The target is a stress-response A/B barrel domain-containing protein.

Target sequence: MIYLSARITIKPEVAPEKLEEAVESMRNQGRVIPSVKSFIVGRDFGGEYSFAAIYAIEDLEGYWEYLIRPAHHHTDMIGLPLVDKFVSYDVVDDDPFEPPSRPCSQLLS

Starting antibody Fv, with VH and VL each numbered sequentially: VH: EVKLQQSGAELVKPGASVKLSCTASGFELSRDMIHWVKQRPGQGLEWIGRIIASFSYTKYDPKFQGKATITVDMYSNIAYLRLTSLTSEDTAVYYCGRFLEGITIDLWGAGTTVTVSS VL: DIELTQSPSSVPVTLGESVSISCRSSTSVDSDDGGPALYWFLQRPGQSPQLLIYYASERFSGVSDRFSGSGSGTDFTLRISRVEAGDFGVYYCLQIDRTTLTFGSGTKLEIK

A model of the two together, with the target as the first chain:
């Protein structure tokens, strides 16, 4: 299982209806992309950001499927222009003390 | 400038092996997939396989299983295609292509011509 | 096994005319999330392929609005209006299934 996580702040000039559209798009991609097994989109309750999202992806091939799906592209097209700051972490659910056979992704989504 | 630089033409004998290179410039292979595509003279495009560079995770079209091996050297930023047991059917242009996240192959190398002749 | 069949295999066209190229998939192309993973490429003589259309209908950056894509399910069409000299070459459709690629048989656009 791979967990894609992001924490996001929004530019101050963003209209509420654009933000609502972007948040709904983030939820929709979690519903329609087959490789997404579960997701959370909500407030960054304990952090310094406004919103947080987590997507549980089945495996590495599923991660690449997620990246190429139109719902993900749509979310990027309408959402990225609204972002002030973000940070993302892609976490592989494995034993961090085993010698790595493959490097984990460090790239922002 | 973002580009893929492919190695020069190869003239090889039947039964031999060849290793083609595809050097990435202006970006790191760790973000992207590299795909290899074959085109025989006067014919269409055939997908050979791909590698997810950061994990060295390969997948091949069944027709190329055992024929082709795709590898990557992350330190030199080069992807490779090795072809074995060459026959006249392997005479073709071989392209490498970068798979752009969220779209498809947006960047192609110029191709490497392999000619297998007795 | 996915097969993409393009028709016609070649088409002679006079400059300034419009033409349509067909791509048929042996399997339904999933579009539940807003666009099929179906793509169109042009390969001009002696050149590498270049991307024209992604998600069946979206033009890639820098591609003329004379190119338009449409279709869903198993049937897809590329339309080229007011054909110019630079449009001649071979057109390929591509279907992506997860991380695997299937190219169409190709359609050669030639001067009439």
């Amino acid at each position: 299982m791979i967990y894609l996580s992001a924490r996001i702040t929004i530019k101050p000039e963003v209209a509420p209806e654009k933000l609502e559209e972007a948040v709904e798009s983030m939820r929709n991609q979690g519903r329609v992309i087959p490789s997404v097994k579960s997701f959370i989109v909500g407030r960054d309750f304990g952090g310094e950001y406004s919103f947080a999202a987590i997507y549980a992806i089945e495996d590495l091939e599923g991660y690449w499927e997620y990246l190429i799906r139109p719902a993900h592209h749509h979310t990027d097209m309408i959402g990225l222009p609204l972002v002030d700051k973000f940070v993302s972490y892609d976490v592989v659910d494995d034993d961090p003390f085993e010698p790595p056979s493959r490097p984990c992704s460090q790239l922002l989504s | 400038e973002v580009k893929l630089q492919q190695s020069g033409a190869e003239l090889v004998k039947p039964g031999a092996s060849v290793k083609l290179s595809c050097t990435a410039s202006g970006f790191e292979l760790s973000r992207d997939m590299i795909h290899w595509v074959k085109q025989r003279p006067g014919q269409g495009l055939e997908w050979i396989g791909r590698i997810i560079a950061s994990f060295s995770y390969t997948k091949y079209d069944p027709k190329f299983q055992g024929k082709a091996t795709i590898t990557v050297d992350m330190y030199s930023n080069i992807a490779y295609l090795r072809l074995t047991s060459l026959t006249s059917e392997d005479t073709a242009v071989y392209y490498c292509g970068r798979f752009l996240e969220g779209i498809t192959i947006d960047l192609w190398g110029a191709g490497t011509t392999v000619t297998v002749s007795s | 096994d996915i097969e993409l069949t393009q028709s016609p295999s070649s088409v002679p066209v006079t400059l300034g005319e419009s033409v349509s190229i067909s791509c048929r998939s042996s399997t339904s192309v999933d579009s539940d999330d807003g666009g099929p993973a179906l793509y169109w490429f042009l390969q001009r003589p002696g050149q590498s392929p270049q991307l024209l259309i992604y998600y069946a209908s979206e033009r890639f950056s820098g591609v003329s609005d004379r190119f338009s894509g449409s279709g869903s399910g198993t049937d897809f069409t590329l339309r080229i209006s007011r054909v110019e000299a630079g449009d001649f070459g071979v057109y390929y459709c591509l279907q992506i299934d997860r991380t695997t690629l299937t190219f169409g048989s190709g359609t050669k656009l030639e001067i009439k």

All structures and binding outcomes here are computed predictions, not laboratory measurements.

## Design 1: VH E101P + VL G34S

The VH E101P + VL G34S variant was predicted to lose affinity, so the starting design was kept. VH E101 had rested against target L67, and VL G34 had grazed target P70. The variant could not be placed reliably on the target. Adding proline and removing glycine both restrict a loop's backbone, so either might have been responsible.

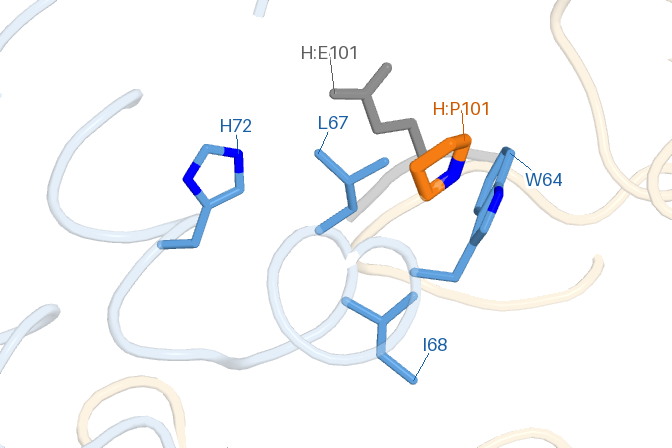
VH E101P laid onto the earlier pose, with the old side chain gray, the new one orange and target W64, L67, I68 and H72 blue. Each close-up shows one of several predicted models, with close polar atoms joined by dashes; a bond that most other predictions lack is treated as absent in the text.

## Design 2: VH R31F + E101Y

Introducing VH R31F + E101Y lowered predicted binding, and the starting design stood. VH R31 had only brushed target W64, while VH E101 lay against target L67. Aromatic rings might seem suited to these hydrophobic neighbours, but no dependable binding geometry emerged, and the two effects could not be separated.

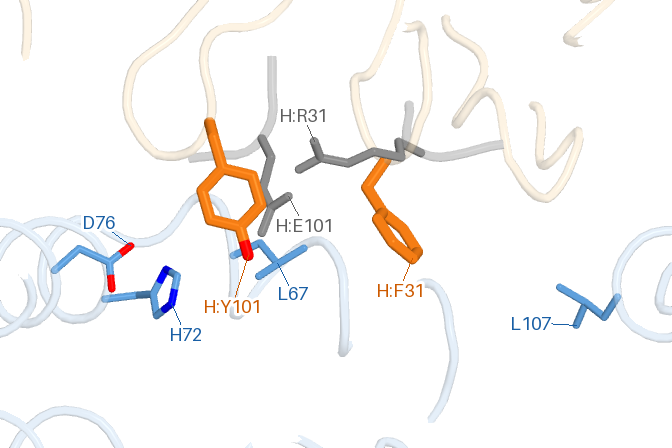
VH R31F + E101Y, with target L67, H72, D76 and L107.

## Design 3: VH R31D + M33F

Computationally, the binder carrying VH R31D + M33F bound more favorably than the starting design and became the best design so far. VH M33 had contacted target W64, whereas F33 reached target Y63, W64 and L67. VH D31 made no lasting contact.

The pose shifted, bringing VH H35, R50 and F99 against target W64. VH I52 left that tryptophan, and VL T99 lost its hydrogen bond to target E61. The phenyl ring plausibly filled the hydrophobic patch better than methionine, although neither substitution was tested alone.

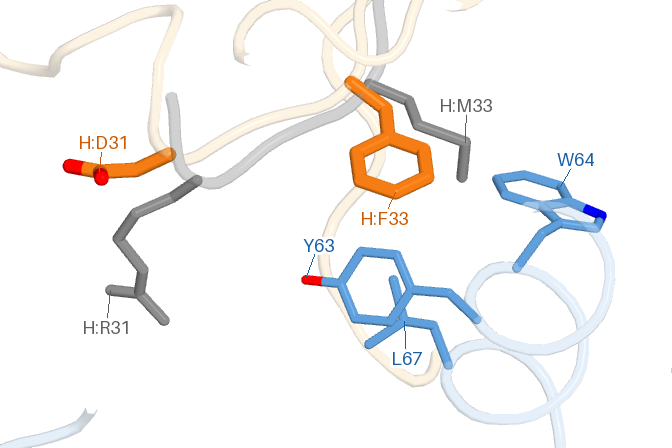
VH R31D + M33F with target Y63, W64 and L67, the old binder laid onto the new pose.

## Design 4: VH F33Y + F99M + G102R + VL R98N

The VH F33Y + F99M + G102R + VL R98N variant suffered a large loss of predicted affinity and was dropped. VH F33 and F99 had both contacted target W64, the VH G102 backbone had hydrogen-bonded to target L67 and H73, and VL R98 had formed salt bridges with target D59 and E65. Aromatic packing, backbone fit and charge pairing were all put at risk together, and there was no trustworthy pose to show which suffered.

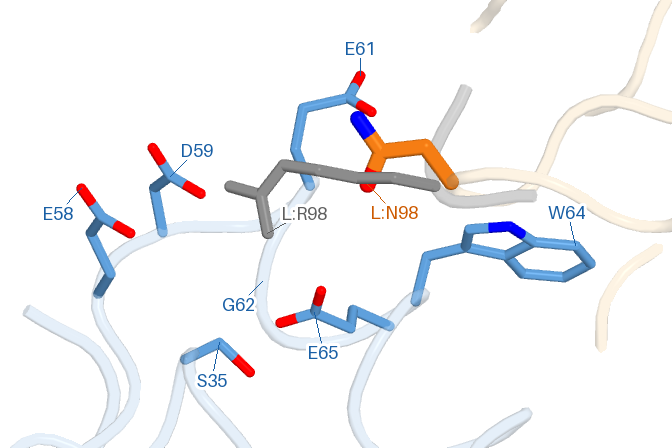
VL R98N laid onto the earlier pose, with target residues including D59, E61 and E65.

## Design 5: VH R50F

Introducing VH R50F left predicted binding about the same, and it was not carried forward. Phenylalanine kept arginine's contact with target W64 but gave up its salt bridge to target E61. VL R98 picked up that glutamate while releasing target D59, which may have compensated. VH I103 also lost contact with target H73.

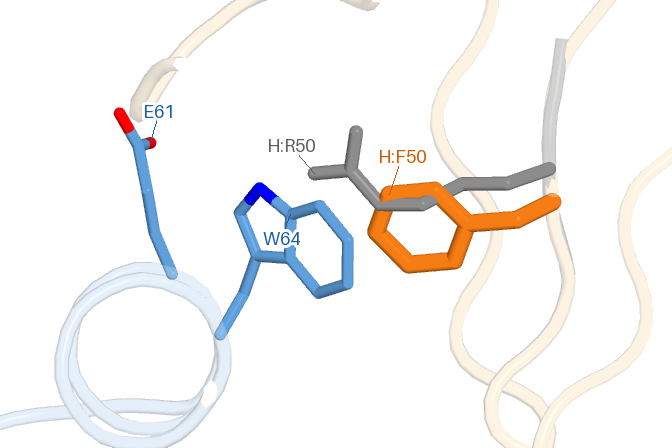
VH R50F, with target E61 and W64.

## Design 6: VL D97E

Computationally, the binder carrying VL D97E bound less favorably than the best design so far and was set aside. VL D97 had hydrogen-bonded to target W64 through its backbone, which glutamate could in principle also do. The longer side chain may have disturbed the loop, but the modelled complex was too uncertain for contacts to explain the loss.

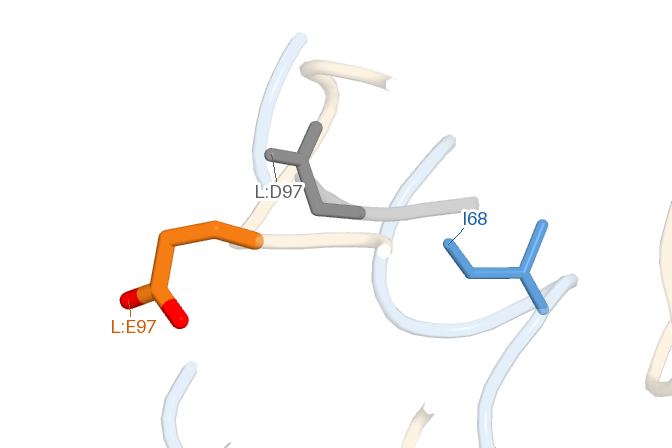
VL D97E, with target I68.

## Design 7: VH I103N + VL D33R

The VH I103N + VL D33R variant fell sharply in predicted affinity and was discarded. VH I103 had leaned on target H73. VL D33 had sat against target V32, R69, P70 and A71, with a salt bridge to R69 and a hydrogen bond to the A71 backbone. No reliable pose remained. Arginine could have repelled target R69, and asparagine offered less nonpolar surface to target H73, but neither effect was isolated.

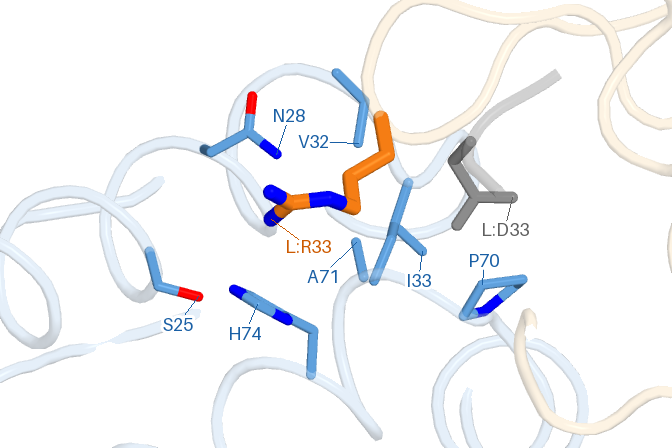
VL D33R, with target residues including V32, P70, A71 and H74.

## Design 8: VH F33L + F55S + VL D33I + Y55F

Introducing VH F33L + F55S + VL D33I + Y55F lowered predicted binding, so design 3 remained the best design so far. The VH substitutions removed one ring from target Y63, W64 and L67 and another from target L60 and V92. The VL substitutions removed the charge paired with target R69 and the hydroxyl suited to bonding with the target I68 backbone. Any of these might have mattered, and the variant's placement was unresolved.

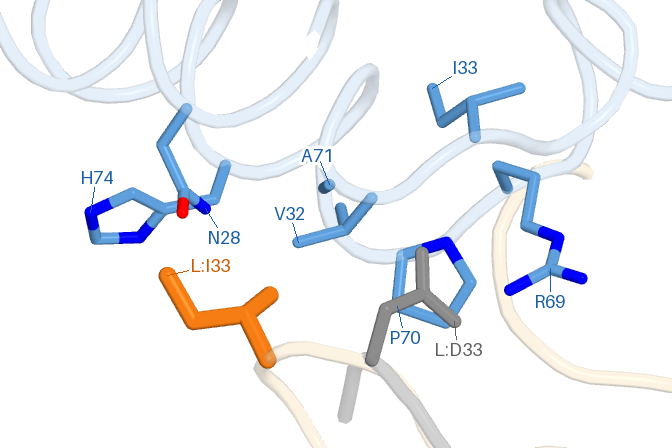
VL D33I, with target residues including V32, R69, P70 and A71.

## Design 9: VL R98L

Computationally, the binder carrying VL R98L bound comparably to the best design so far and was not adopted. Arginine had formed salt bridges with target D59 and E65 and touched target E61. Leucine simply lay against target E65, while VH I52 gained contact with target Y63. Those salt bridges therefore seemed replaceable, perhaps because charge pairing barely repaid the cost of shedding water.

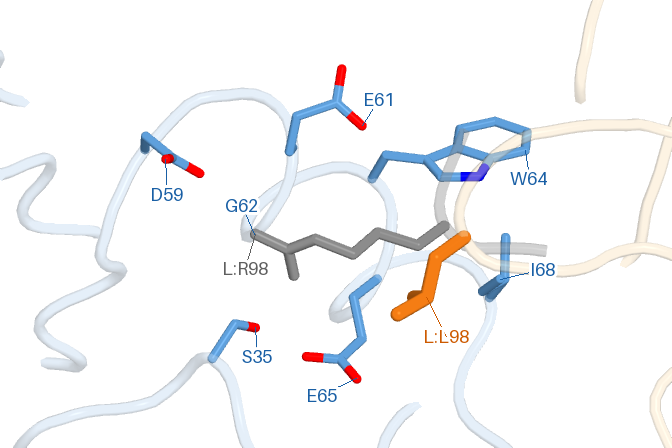
VL R98L, with target residues including D59, E61 and E65.

## Design 10: VH I52L

The VH I52L variant gained predicted affinity and became the best design so far. Isoleucine had contacted target L60, whereas leucine met target Y63. Elsewhere, VH F99 reached target L67 and VL D32 formed a salt bridge with target R69. Since leucine and isoleucine are equal in size, the gain probably came from shape, with the branch point one carbon farther from the backbone.

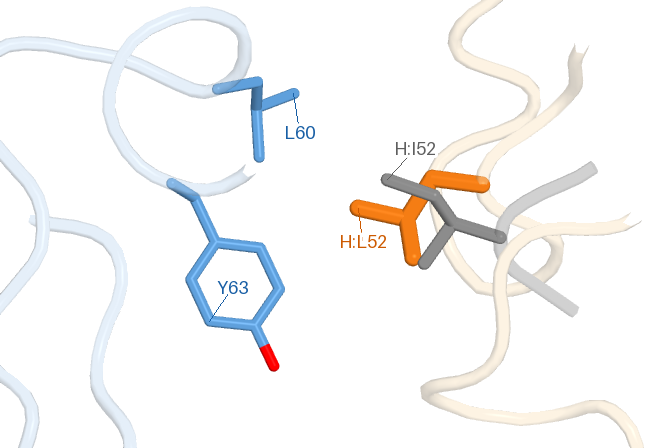
VH I52L, with target L60 and Y63.

## Design 11: VH E101P

Introducing VH E101P alone left predicted binding intact, and the best design so far was unchanged. Proline kept the contact with target L67 but lost glutamate's packing and hydrogen bond with target H72. It also removed a negative charge near target D76, possibly offsetting that loss. Target R69 lost its salt bridge to VL D32, while its backbone gained a hydrogen bond from VL Y55. This cast suspicion on VL G34S in design 1, though the background had since changed.

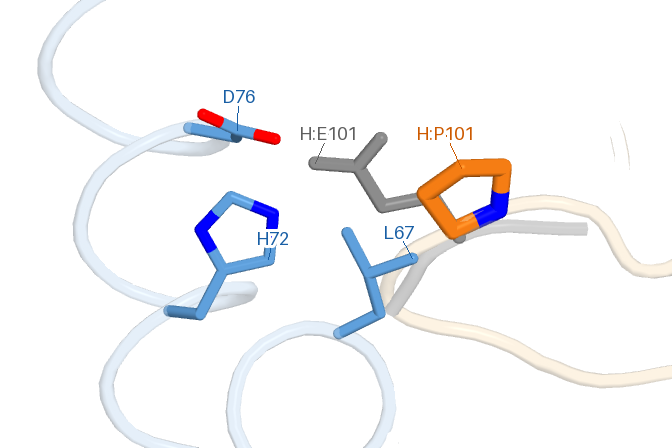
VH E101P, with target L67, H72 and D76.

## Design 12: VH S54I

Computationally, the binder carrying VH S54I bound about as well as the best design so far, and serine was retained. Neither side chain made a persistent contact with the target, so the added hydrophobic surface apparently had nothing to bury itself against.

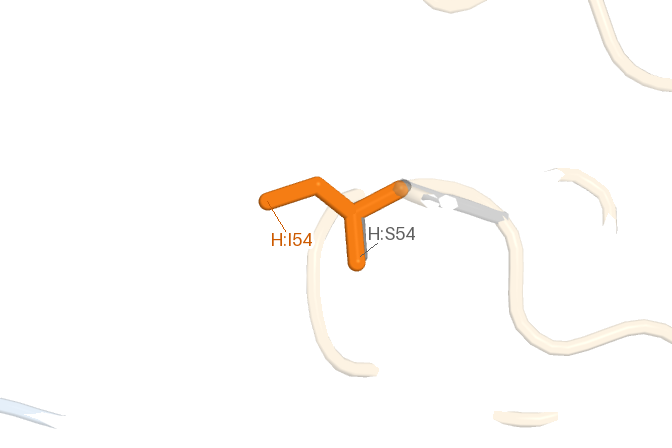
VH S54I, the old binder laid onto the new pose, with no target residue close enough to draw.

## Design 13: VL A37L

The VL A37L variant was predicted to gain affinity and became the best design so far. Alanine had made no stable contact, whereas leucine reached target I68 and P70. Covering these nonpolar residues probably explained the improvement, which came despite the loss of the salt bridge between VL D32 and target R69.

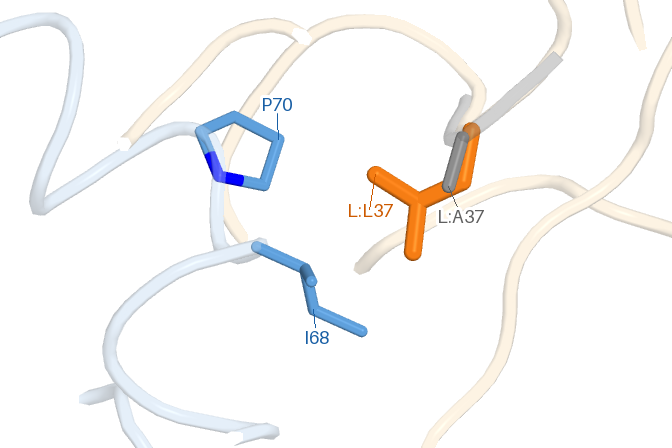
VL A37L, with target I68 and P70.

## Design 14: VL G35E

Introducing VL G35E left predicted binding essentially unchanged, so design 13 was kept. Glycine had skimmed target P70, and glutamate made fuller contact with it. The new side chain formed no salt bridge with the target, and the extra contact alone seemed to add little.

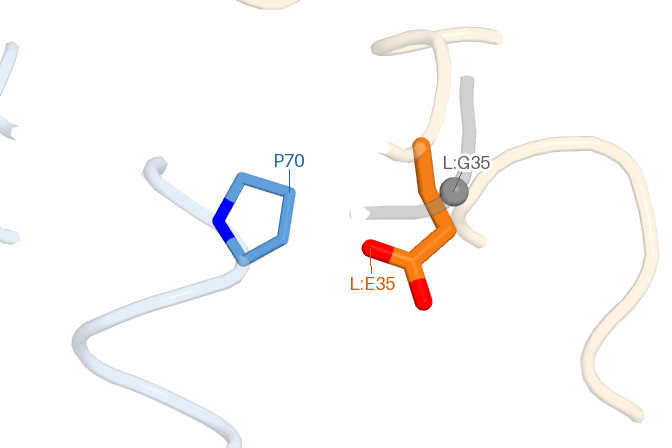
VL G35E, with target P70.

## Design 15: VH I103Y + VL D33L + G35E + T99N

Computationally, the binder carrying VH I103Y + VL D33L + G35E + T99N bound more favorably than the best design so far, and all four substitutions were carried forward. VH Y103 kept isoleucine's contact with target H73, VL E35 rested on target P70, and VL N99, like threonine, scarcely reached target E61.

VL L33 lay against target A71 and H74, giving up aspartate's polar bonds and its contacts with target V32, R69 and P70. Neighbouring VL D32 took over the salt bridge to target R69 and touched P70, while VH K59 gained packing against target E61. This handover may have allowed new hydrophobic contact without sacrificing the charge pair. No single substitution could be credited, and VL G35E alone had been neutral.

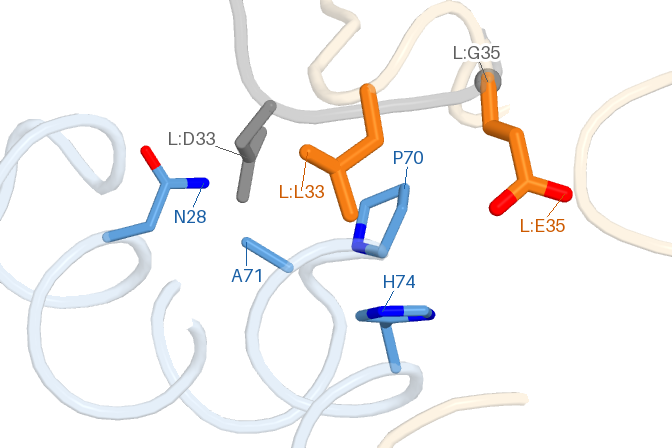
VL D33L + G35E with target N28, P70, A71 and H74, the old binder laid onto the new pose.

## Design 16: VH F33I + VL Y54L

The VH F33I + VL Y54L variant lost predicted affinity and was not kept. VH I33 held on to target W64 but lost target Y63 and L67. In the framework, VL L54 met target H73 more fully than tyrosine had. VL E58 also gained packing and a hydrogen bond with that histidine, and VL Y55 reached target R69. Losing the VH ring plausibly outweighed these additions, though the substitutions were not separated.

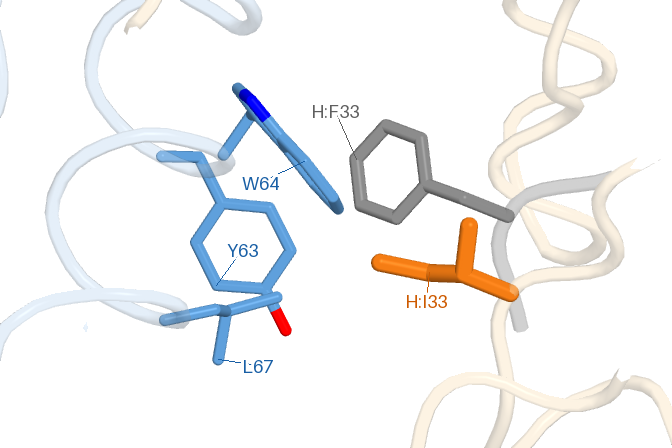
VH F33I, with target Y63, W64 and L67.

## The resulting binder

Design 15 was the best overall, carrying VH R31D + M33F + I52L + I103Y and VL D33L + G35E + A37L + T99N. Its predicted binding was far better than that of the starting design, and its interface was modelled with moderate confidence.

Final sequence: VH: EVKLQQSGAELVKPGASVKLSCTASGFELSDDFIHWVKQRPGQGLEWIGRILASFSYTKYDPKFQGKATITVDMYSNIAYLRLTSLTSEDTAVYYCGRFLEGYTIDLWGAGTTVTVSS VL: DIELTQSPSSVPVTLGESVSISCRSSTSVDSDLGEPLLYWFLQRPGQSPQLLIYYASERFSGVSDRFSGSGSGTDFTLRISRVEAGDFGVYYCLQIDRNTLTFGSGTKLEIK

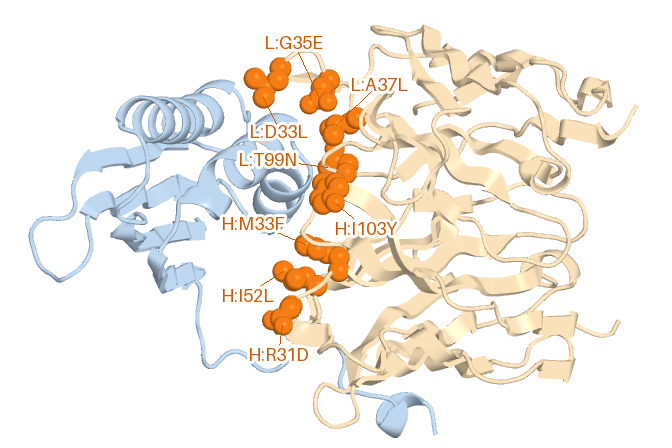
The final complex, with the target pale blue, the binder pale orange and side chains that differ from the start as orange spheres.

## What this target wants from a binder

The predictions favored well-fitted hydrophobic coverage of target Y63, W64, L67, I68 and P70. The clearest evidence was for leucine at VH 52 and VL 37, each an improvement on its own. Phenylalanine appeared preferable at VH 33, although every comparison there included other substitutions. VH H35, R50 and F99 and VL I96 and L101 completed the surroundings of target W64. VH F55 and Y57 covered target L60, while VH Y103 and VL Y55 met target H73.

Among polar contacts, the favored designs kept acidic residues near target R69, finally VL D30 and D32, and backbone hydrogen bonds from VH G102 and VL D97. The salt bridges from VH R50 and VL R98 could each be traded for hydrophobic contact, with no clear predicted gain or cost.

The predictions argued against lengthening VL D97 to glutamate. More tentatively, because these came in combinations, they disfavored arginine at VL 33, asparagine at VH 103, replacing the glycines at VH 102 or VL 34, and removing several interface rings at once. Added bulk brought no predicted benefit at VH 54, which stayed clear of the target.